# A nanobody against the helix and strand of HypA

HypA, here from an Archaeoglobi archaeon, is a maturation factor that helps deliver nickel to hydrogenases.

Target sequence: MHEYSVAYQIYETLKNVISEREDVKRVRKVSLEIGELTMINPEQLEFCFRAIISDDELMSSAELEIEMKKAEVECGRCGRIDEPIMGIFICPKCGGTLKISGGRDLIIKSVDLEVES

Starting nanobody: QVQLQESGGGLVQAGGSLRLSCAASGRTDSLYAMGWFRQAPGKEREFVATITLSFNIRYYTDSVKGRFTISRDNAKNTVYLQMNSLKPDDTAVYYCAAAVGSNLYPYNPDDYDYWGQGTQVTVSS

Here is the predicted structure of the unmutated complex.
């Protein structure tokens, strides 16, 4: 159900974004960038989003493109950590605290519209 | 009931970077979204970026995509605008704004309920 609530807020944001144009025929594609630390399952998100948009005349045929982004992980003693560390934020080399940057964002990167000529 | 305070503006050469901050105080638990607008001399205030506070959903105006990043620190009630690859056309007073209502058209200033005083960003060529 987390993905449903997120998908619904994406839908609300898109409706708000496109409503300032009066010439939109349909939405062709929505491109999202989703950080791994959001804990959003992209397949579940797409499923929920498609259910939400199915009754919307402008969005019902839109393609959804999702790019997942990794977080950058650094230990103050050991430097950059390239290994996955799902759910554990302790350095595997020294047991110290990890500094984590990025990977927390959900971005509507673009909304590709078909407009009236 | 909500106070917004911008900081981080200044003078920078084209191609440079600045990071703006907006600290929110007061009854911030009711806010739906925060965002950034800018106003160049002789022009209308225009939308730059917005972020929703439930799920941090971000949206950007076309001219700043790939160059500007909006983010927030939940612990500090602070929203940031990281501005990279700055151009002279980015010169403006930048305003932080906050909205209570979820029926928010991000680029419409009238849908935002609270505003900061603005911070000047000047990009020299």
């Amino acid at each position: 159900m987390h993905e449903y609530s997120v998908a619904y807020q994406i839908y609300e944001t898109l409706k708000n974004v496109i409503s300032e144009r009066e010439d939109v025929k349909r939405v062709r594609k929505v491109s999202l960038e989703i950080g791994e630390l959001t804990m959003i399952n992209p397949e579940q998100l797409e499923f929920c989003f498609r259910a939400i948009i199915s009754d919307d005349e402008l969005m019902s045929s839109a393609e959804l493109e999702i790019e997942m982004k990794k977080a950058e992980v650094e230990c103050g003693r050991c430097g950059r950590i390239d290994e996955p560390i799902m759910g554990i934020f302790i350095c595997p080399k020294c047991g110290g605290t990890l500094k984590i940057s990025g990977g927390r964002d959900l971005i509507i990167k673009s909304v590709d519209l078909e407009v009236e000529s | 009931q909500v106070q917004l305070q911008e900081s981080g503006g200044g003078l920078v050469q084209a191609g440079g970077s600045l990071r703006l901050s907006c600290a929110a105080s007061g009854r911030t638990d009711s806010l739906y979204a925060m965002g950034w607008f800018r106003q160049a001399p002789g022009k209308e205030r225009e939308f730059v970026a917005t972020i929703t506070l439930s799920f941090n959903i971000r949206y950007y105006t076309d001219s700043v995509k790939g160059r500007f990043t909006i983010s927030r620190d939940n612990a500090k009630n602070t929203v940031y605008l990281q501005m990279n690859s700055l151009k002279p056309d980015d010169t403006a007073v930048y305003y932080c704004a906050a909205a209570v209502g979820s029926n928010l058209y991000p680029y419409n200033p009238d849908d935002y309920d609270y505003w900061g005083q603005g911070t000047q960003v000047t990009v020299s060529s």

The site comprises a helical face of HypA, from S5 to E20, and a strand, from D105 to V111. The binder's CDR2 loop contacts both, while CDR3 lies against the helix. Numbering is sequential along each chain and follows no antibody scheme. All structures and effects on binding described here are computed, not measured.

## 1. Position 58

Substituting R to G at position 58, in CDR2, is predicted to make the nanobody bind worse. The arginine forms a salt bridge with target D105, rests against target I107 and pairs its backbone with target L106 and I108. The variant cannot be placed reliably, but glycine removes the charge and may loosen that pairing.

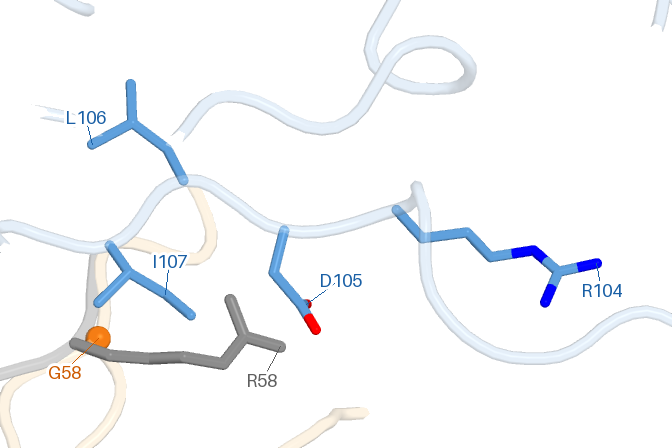
R to G at binder position 58, with the old side chain gray, the new residue orange and target R104, D105, L106 and I107 blue. Dashes in these pictures mark polar contacts in a single prediction; the text follows the consensus of the predictions, so the two can differ.

## 2. Position 52

CDR2 is modified through T to I at position 52, and predicted affinity falls. Threonine lies against target Q9 and hydrogen-bonds to it. Isoleucine is larger and has no hydroxyl, a plausible handicap beside an amide, though its placement is uncertain.

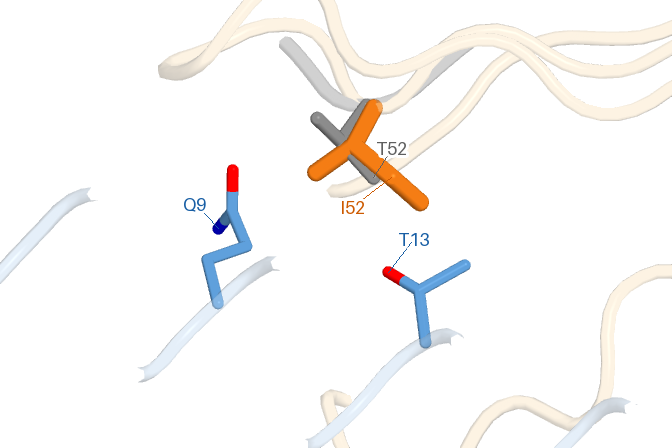
T to I at binder position 52, overlaid on the earlier pose beside target Q9 and T13.

## 3. Position 57

The form with I to F at position 57 performs worse in prediction than the starting design. This CDR2 isoleucine fits between Q9 and I10 of the target helix and L106 and I108 of the strand. No dependable arrangement emerges for phenylalanine, whose ring may be too large for the space.

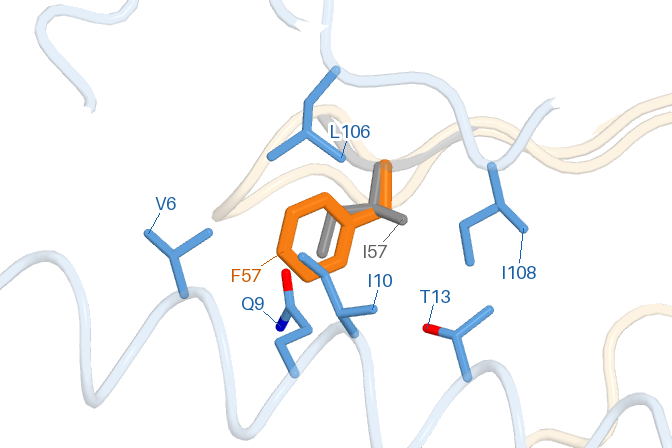
I to F at binder position 57, overlaid on the earlier pose among target V6, Q9, I10, T13, L106 and I108.

## 4. Positions 32, 57 and 105

Together, Y to Q at position 32, I to Y at position 57 and Y to L at position 105 weaken predicted binding. Beforehand, binder Y32 in CDR1 only grazes target Q9 and E12, while binder Y105 in CDR3 lies along target N16, S19 and E20. A ring at 57 may again fit poorly, but the structure is uncertain and the effects cannot be separated.

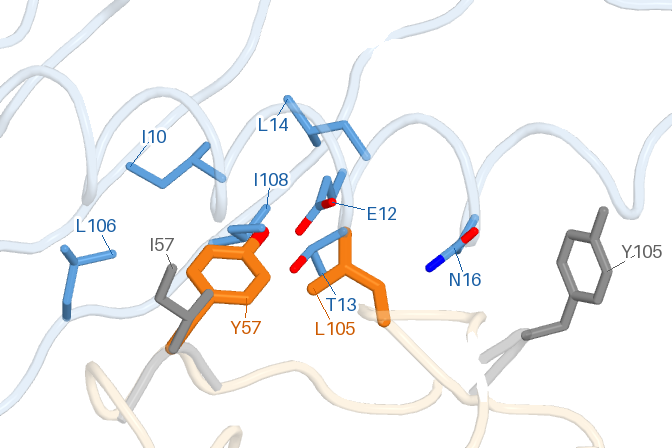
I to Y at binder position 57 and Y to L at 105, overlaid on the earlier pose with target I10, E12, T13, L14, N16, L106 and I108.

## 5. Position 107

With Y to I at position 107, in CDR3, computed affinity drops. Tyrosine rests against target E20, and the shorter, branched isoleucine may not replace that broad surface. Its own contacts remain unresolved.

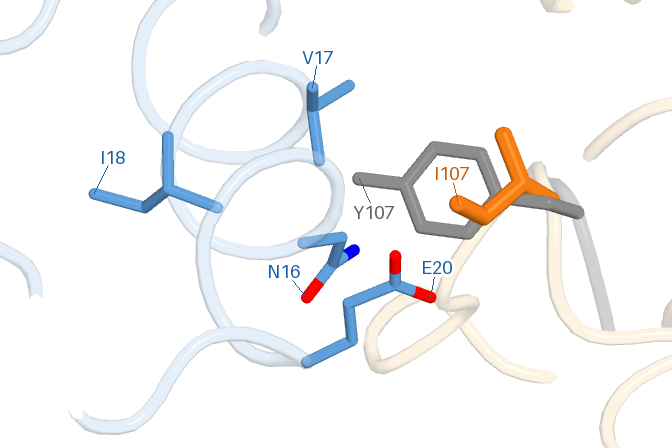
Y to I at binder position 107, near target N16, V17, I18 and E20.

## 6. Position 104

Against HypA, the form with L to G at position 104 is predicted to perform far better than the starting design. Both residues hydrogen-bond to target N16 through the backbone, so the contacts do not explain the gain. Glycine may let CDR3 adopt a less strained conformation. The substitution is carried forward.

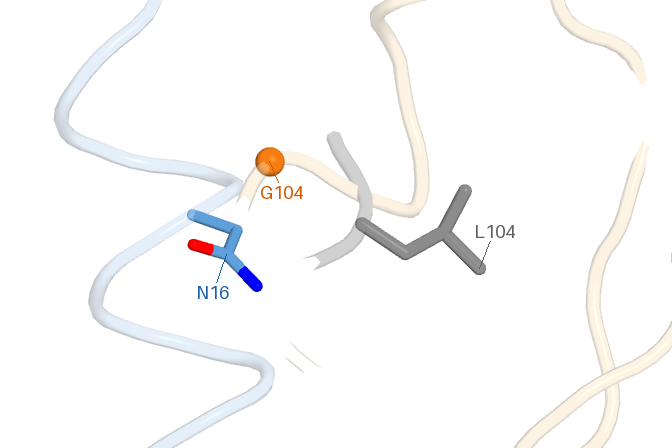
L to G at binder position 104, beside target N16.

## 7. Positions 58, 102 and 104

Combining R to H at position 58, S to T at position 102 and G to R at position 104 makes modelled binding worse. Histidine keeps the strand pairing but trades the salt bridge to target D105 for a hydrogen bond. In CDR3, threonine loses the serine's hydrogen bonds to target E12 and N16, while the new arginine retains the backbone bond to N16. Either polar loss, or the removal of glycine, could contribute.

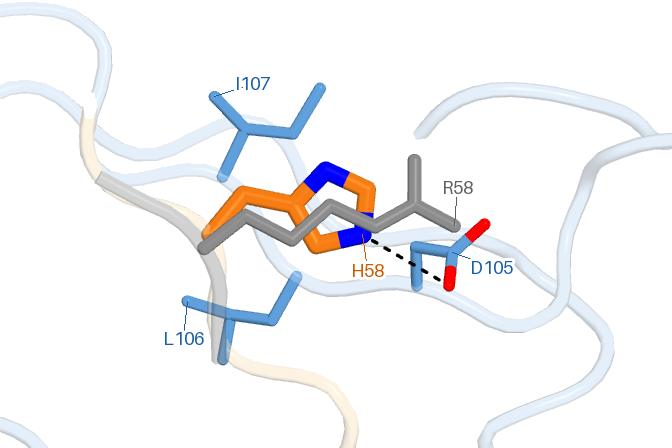
R to H at binder position 58, beside target D105, L106 and I107.

## 8. Position 106

CDR3 is altered through P to Y at position 106, and expected affinity falls. Proline contacts target N16 and V17, whereas tyrosine meets T13 and N16. Binder Y107 also gains contact with target N16, but this apparently does not repay the loss of proline's rigidity or its nonpolar contact with V17.

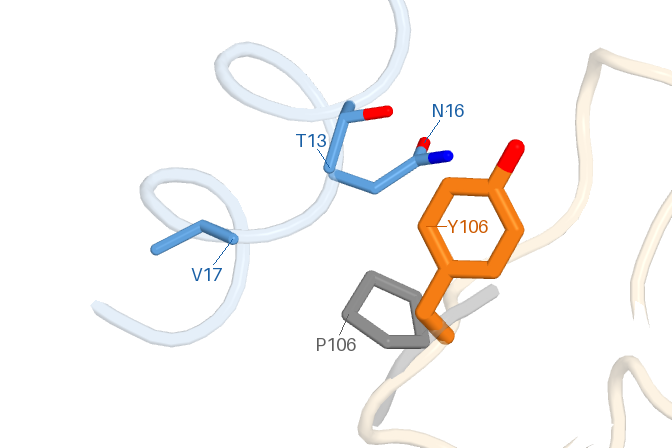
P to Y at binder position 106, with target T13, N16 and V17.

## 9. Positions 54, 59 and 107

The variant with S to A at position 54, Y to D at position 59 and Y to R at position 107 is predicted to fare far worse than the best design so far. In CDR2, S54 only brushes target Q9, but Y59 covers target V17 and I108, and CDR3's Y107 meets target V17 and E20. Placing charges near these largely nonpolar contacts is probably costly, although no reliable complex is found and no substitution is isolated.

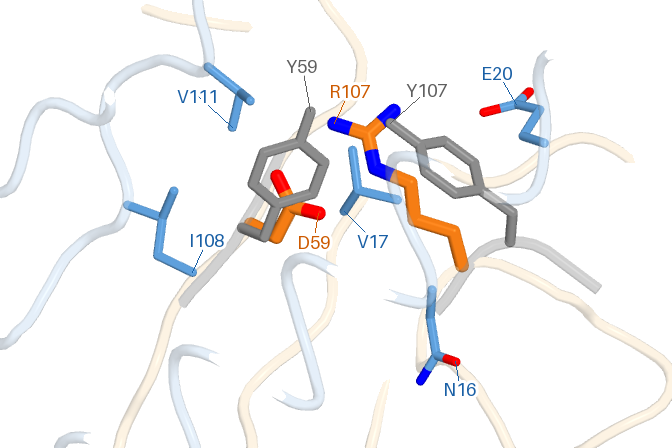
Y to R at binder position 107 and Y to D at 59, overlaid on the earlier pose with target N16, V17, E20, I108 and V111.

## 10. Position 56

Substituting N to Q at position 56, in CDR2, improves predicted binding. Either amide only skims target L106, and binder P106 loses its contact with target N16, so the interface offers no clear explanation. Q56 joins G104 in the best design so far.

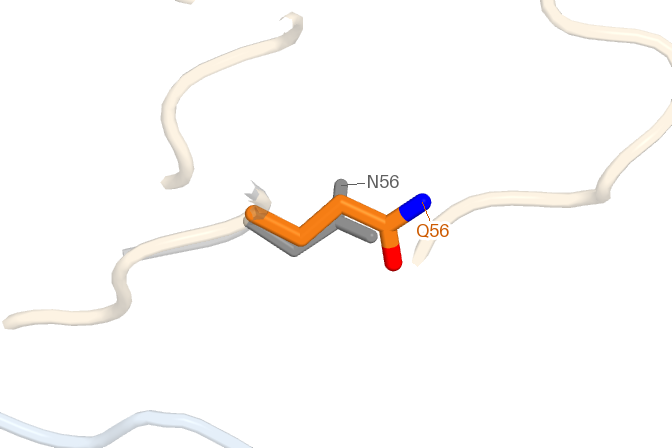
N to Q at binder position 56, with no target residue close enough to be drawn.

## 11. Position 105

With Y to G at position 105, computed affinity falls steeply. The tyrosine now rests on target T13 and hydrogen-bonds through its backbone to target N16. The variant has no trustworthy placement. A second glycine beside binder G104 may leave this version of CDR3 too flexible.

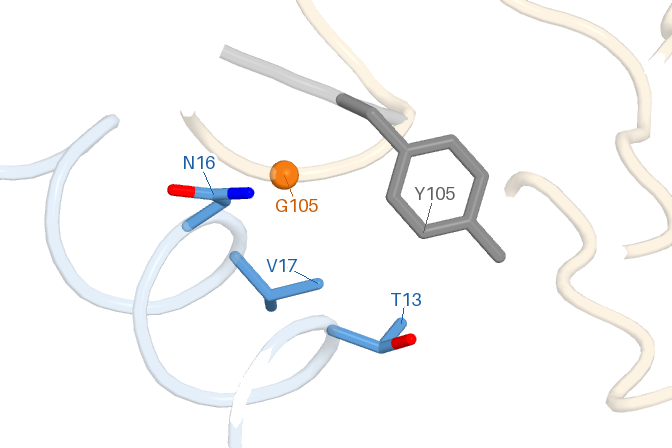
Y to G at binder position 105, overlaid on the earlier pose near target T13, N16 and V17.

## 12. Position 106

The form with P to Y at position 106, now alongside binder Q56, performs far worse in prediction than the best design so far. Contact again shifts from target V17 to T13 and N16, and binder Y105 loses its hold on T13. The adjacent tyrosines may compete for one patch of helix.

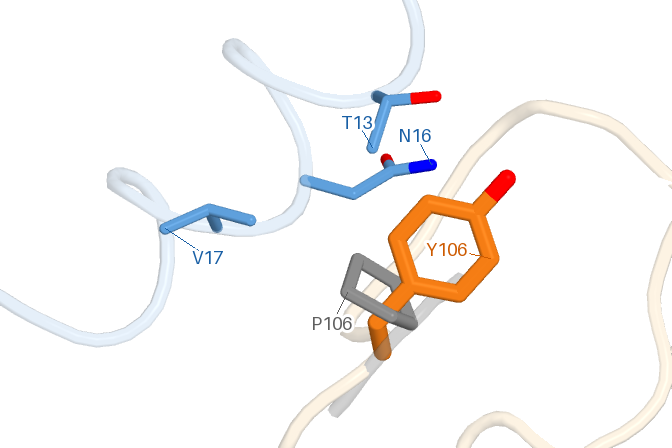
P to Y at binder position 106, beside target T13, N16 and V17.

## 13. Position 104

Substituting G to I at position 104 makes predicted binding far worse. Isoleucine forms a backbone hydrogen bond to target N16, which glycine now scarcely reaches, and binder P106 regains contact there. However, binder Y32 loses its packing against target Q9, binder S102 its bond to target E12, and binder Y105 its contact with target T13. A bulky residue here seems to disturb how the loops sit.

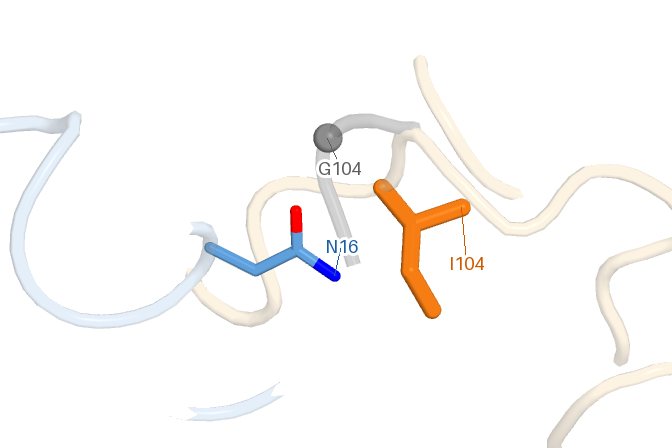
G to I at binder position 104, beside target N16.

## 14. Positions 32, 52 and 105

The binder is modified through Y to K at position 32, T to H at position 52 and Y to R at position 105, and its expected affinity drops sharply. The original residues all engage the target helix, between them reaching Q9, E12, T13 and N16. Their replacements may disrupt this network, but the new geometry is undetermined and no single cause can be assigned.

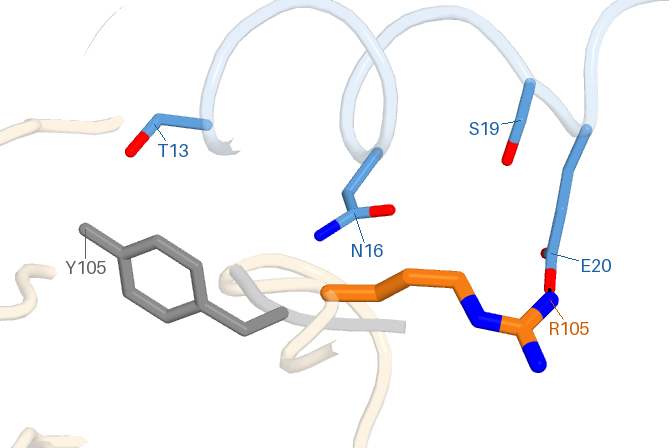
Y to R at binder position 105, near target T13, N16, S19 and E20.

## 15. Position 32

The form with Y to N at position 32 is predicted to perform worse than the best design so far. Tyrosine here leans on target Q9 and hydrogen-bonds to E12, whereas asparagine, probably too short, makes no lasting contact. Binder P106 regains target N16, but binder S102 loses its bond to target E12, and binder Y105 loses target T13 and N16.

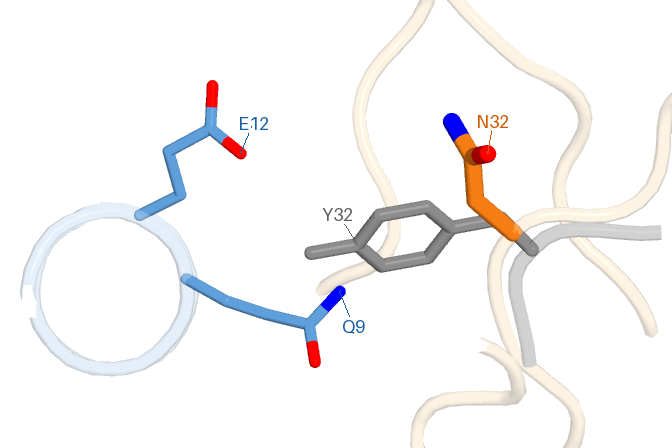
Y to N at binder position 32, with target Q9 and E12.

## 16. Position 58

Substituting R to K at position 58 leaves modelled binding about the same. Lysine preserves the salt bridge to target D105, the contact with I107 and the strand pairing, suggesting that either long, positive side chain serves. The best design so far keeps arginine.

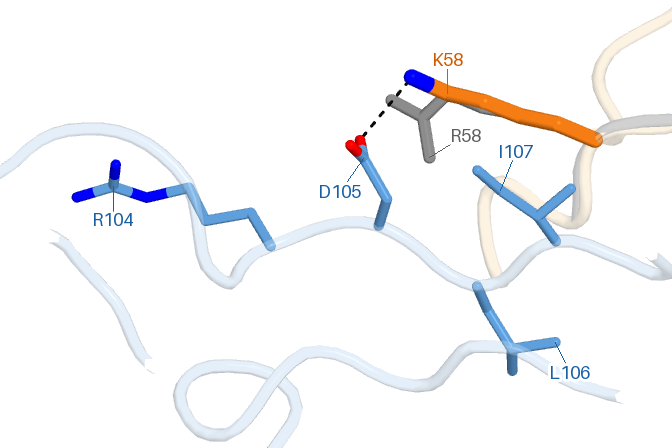
R to K at binder position 58, beside target R104, D105, L106 and I107.

## 17. Position 32

With Y to H at position 32, predicted affinity declines. Histidine only grazes target Q9 and E12. Its smaller ring apparently cannot reproduce both the packing of tyrosine and the reach of its hydroxyl.

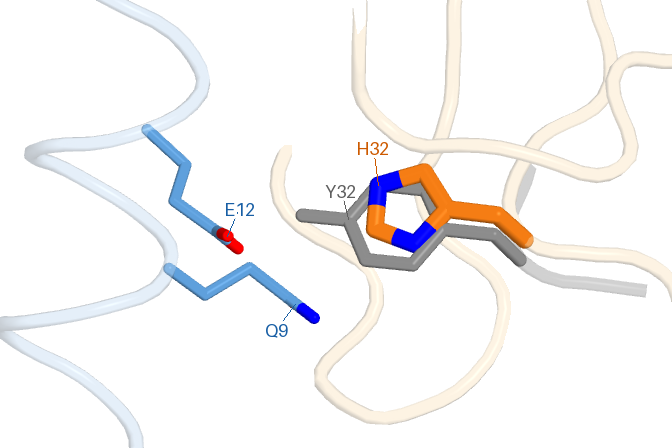
Y to H at binder position 32, near target Q9 and E12.

## 18. Positions 58, 105 and 108

The variant with R to K at position 58, Y to G at position 105 and N to P at position 108 is predicted to outperform the best design so far, and all three substitutions are kept. Lysine maintains the salt bridge to target D105, glycine only brushes target N16, and proline settles against target E20, which asparagine hardly reaches.

Alone, the lysine is neutral and the glycine strongly unfavorable. Proline may stiffen CDR3 enough to offset the added flexibility, but it is not tested separately, so the gain belongs to the combination.

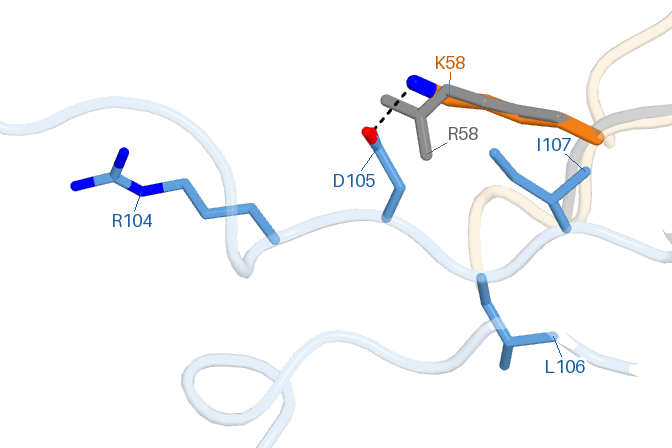
R to K at binder position 58, with target R104, D105, L106 and I107.

## What HypA asks of a binder

The best design overall is variant 18, which carries Q56, K58, G104, G105 and P108. It is predicted to bind far better than the starting nanobody, and its interface is modelled with confidence.

Final sequence: QVQLQESGGGLVQAGGSLRLSCAASGRTDSLYAMGWFRQAPGKEREFVATITLSFQIKYYTDSVKGRFTISRDNAKNTVYLQMNSLKPDDTAVYYCAAAVGSNGGPYPPDDYDYWGQGTQVTVSS

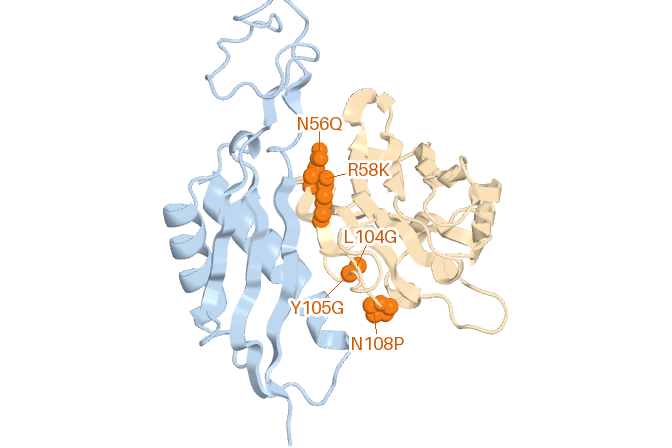
The whole final complex, with HypA pale blue, the binder pale orange and side chains that differ from the start as orange spheres.

Along the target strand, the predictions favor backbone pairing with CDR2 and an arginine or lysine at binder position 58, opposite target D105. Between strand and helix, they favor isoleucine at 57, accompanied by the nonpolar surface of binder Y59. Framework residues Y60 and K65 also reach the strand, though neither is varied.

On the helix, target Q9 and E12 are best served by side chains that combine packing with hydrogen bonding: a small threonine at binder position 52 and a long tyrosine at 32, supported by binder F55 and S102. Further along, the predictions favor glycine at binder position 104 and the rings of binder P106 and Y107 against target N16, V17 and E20, with binder P108 adding contact at E20.

They disfavor aromatic bulk at 57 or 106, large side chains at 104, smaller residues at 32, loss of the positive charge at 58 and, more tentatively, charges at 59 and 107. Glycine at 105 is favored only in the company of K58 and P108, so it should be judged together with the rest of the design.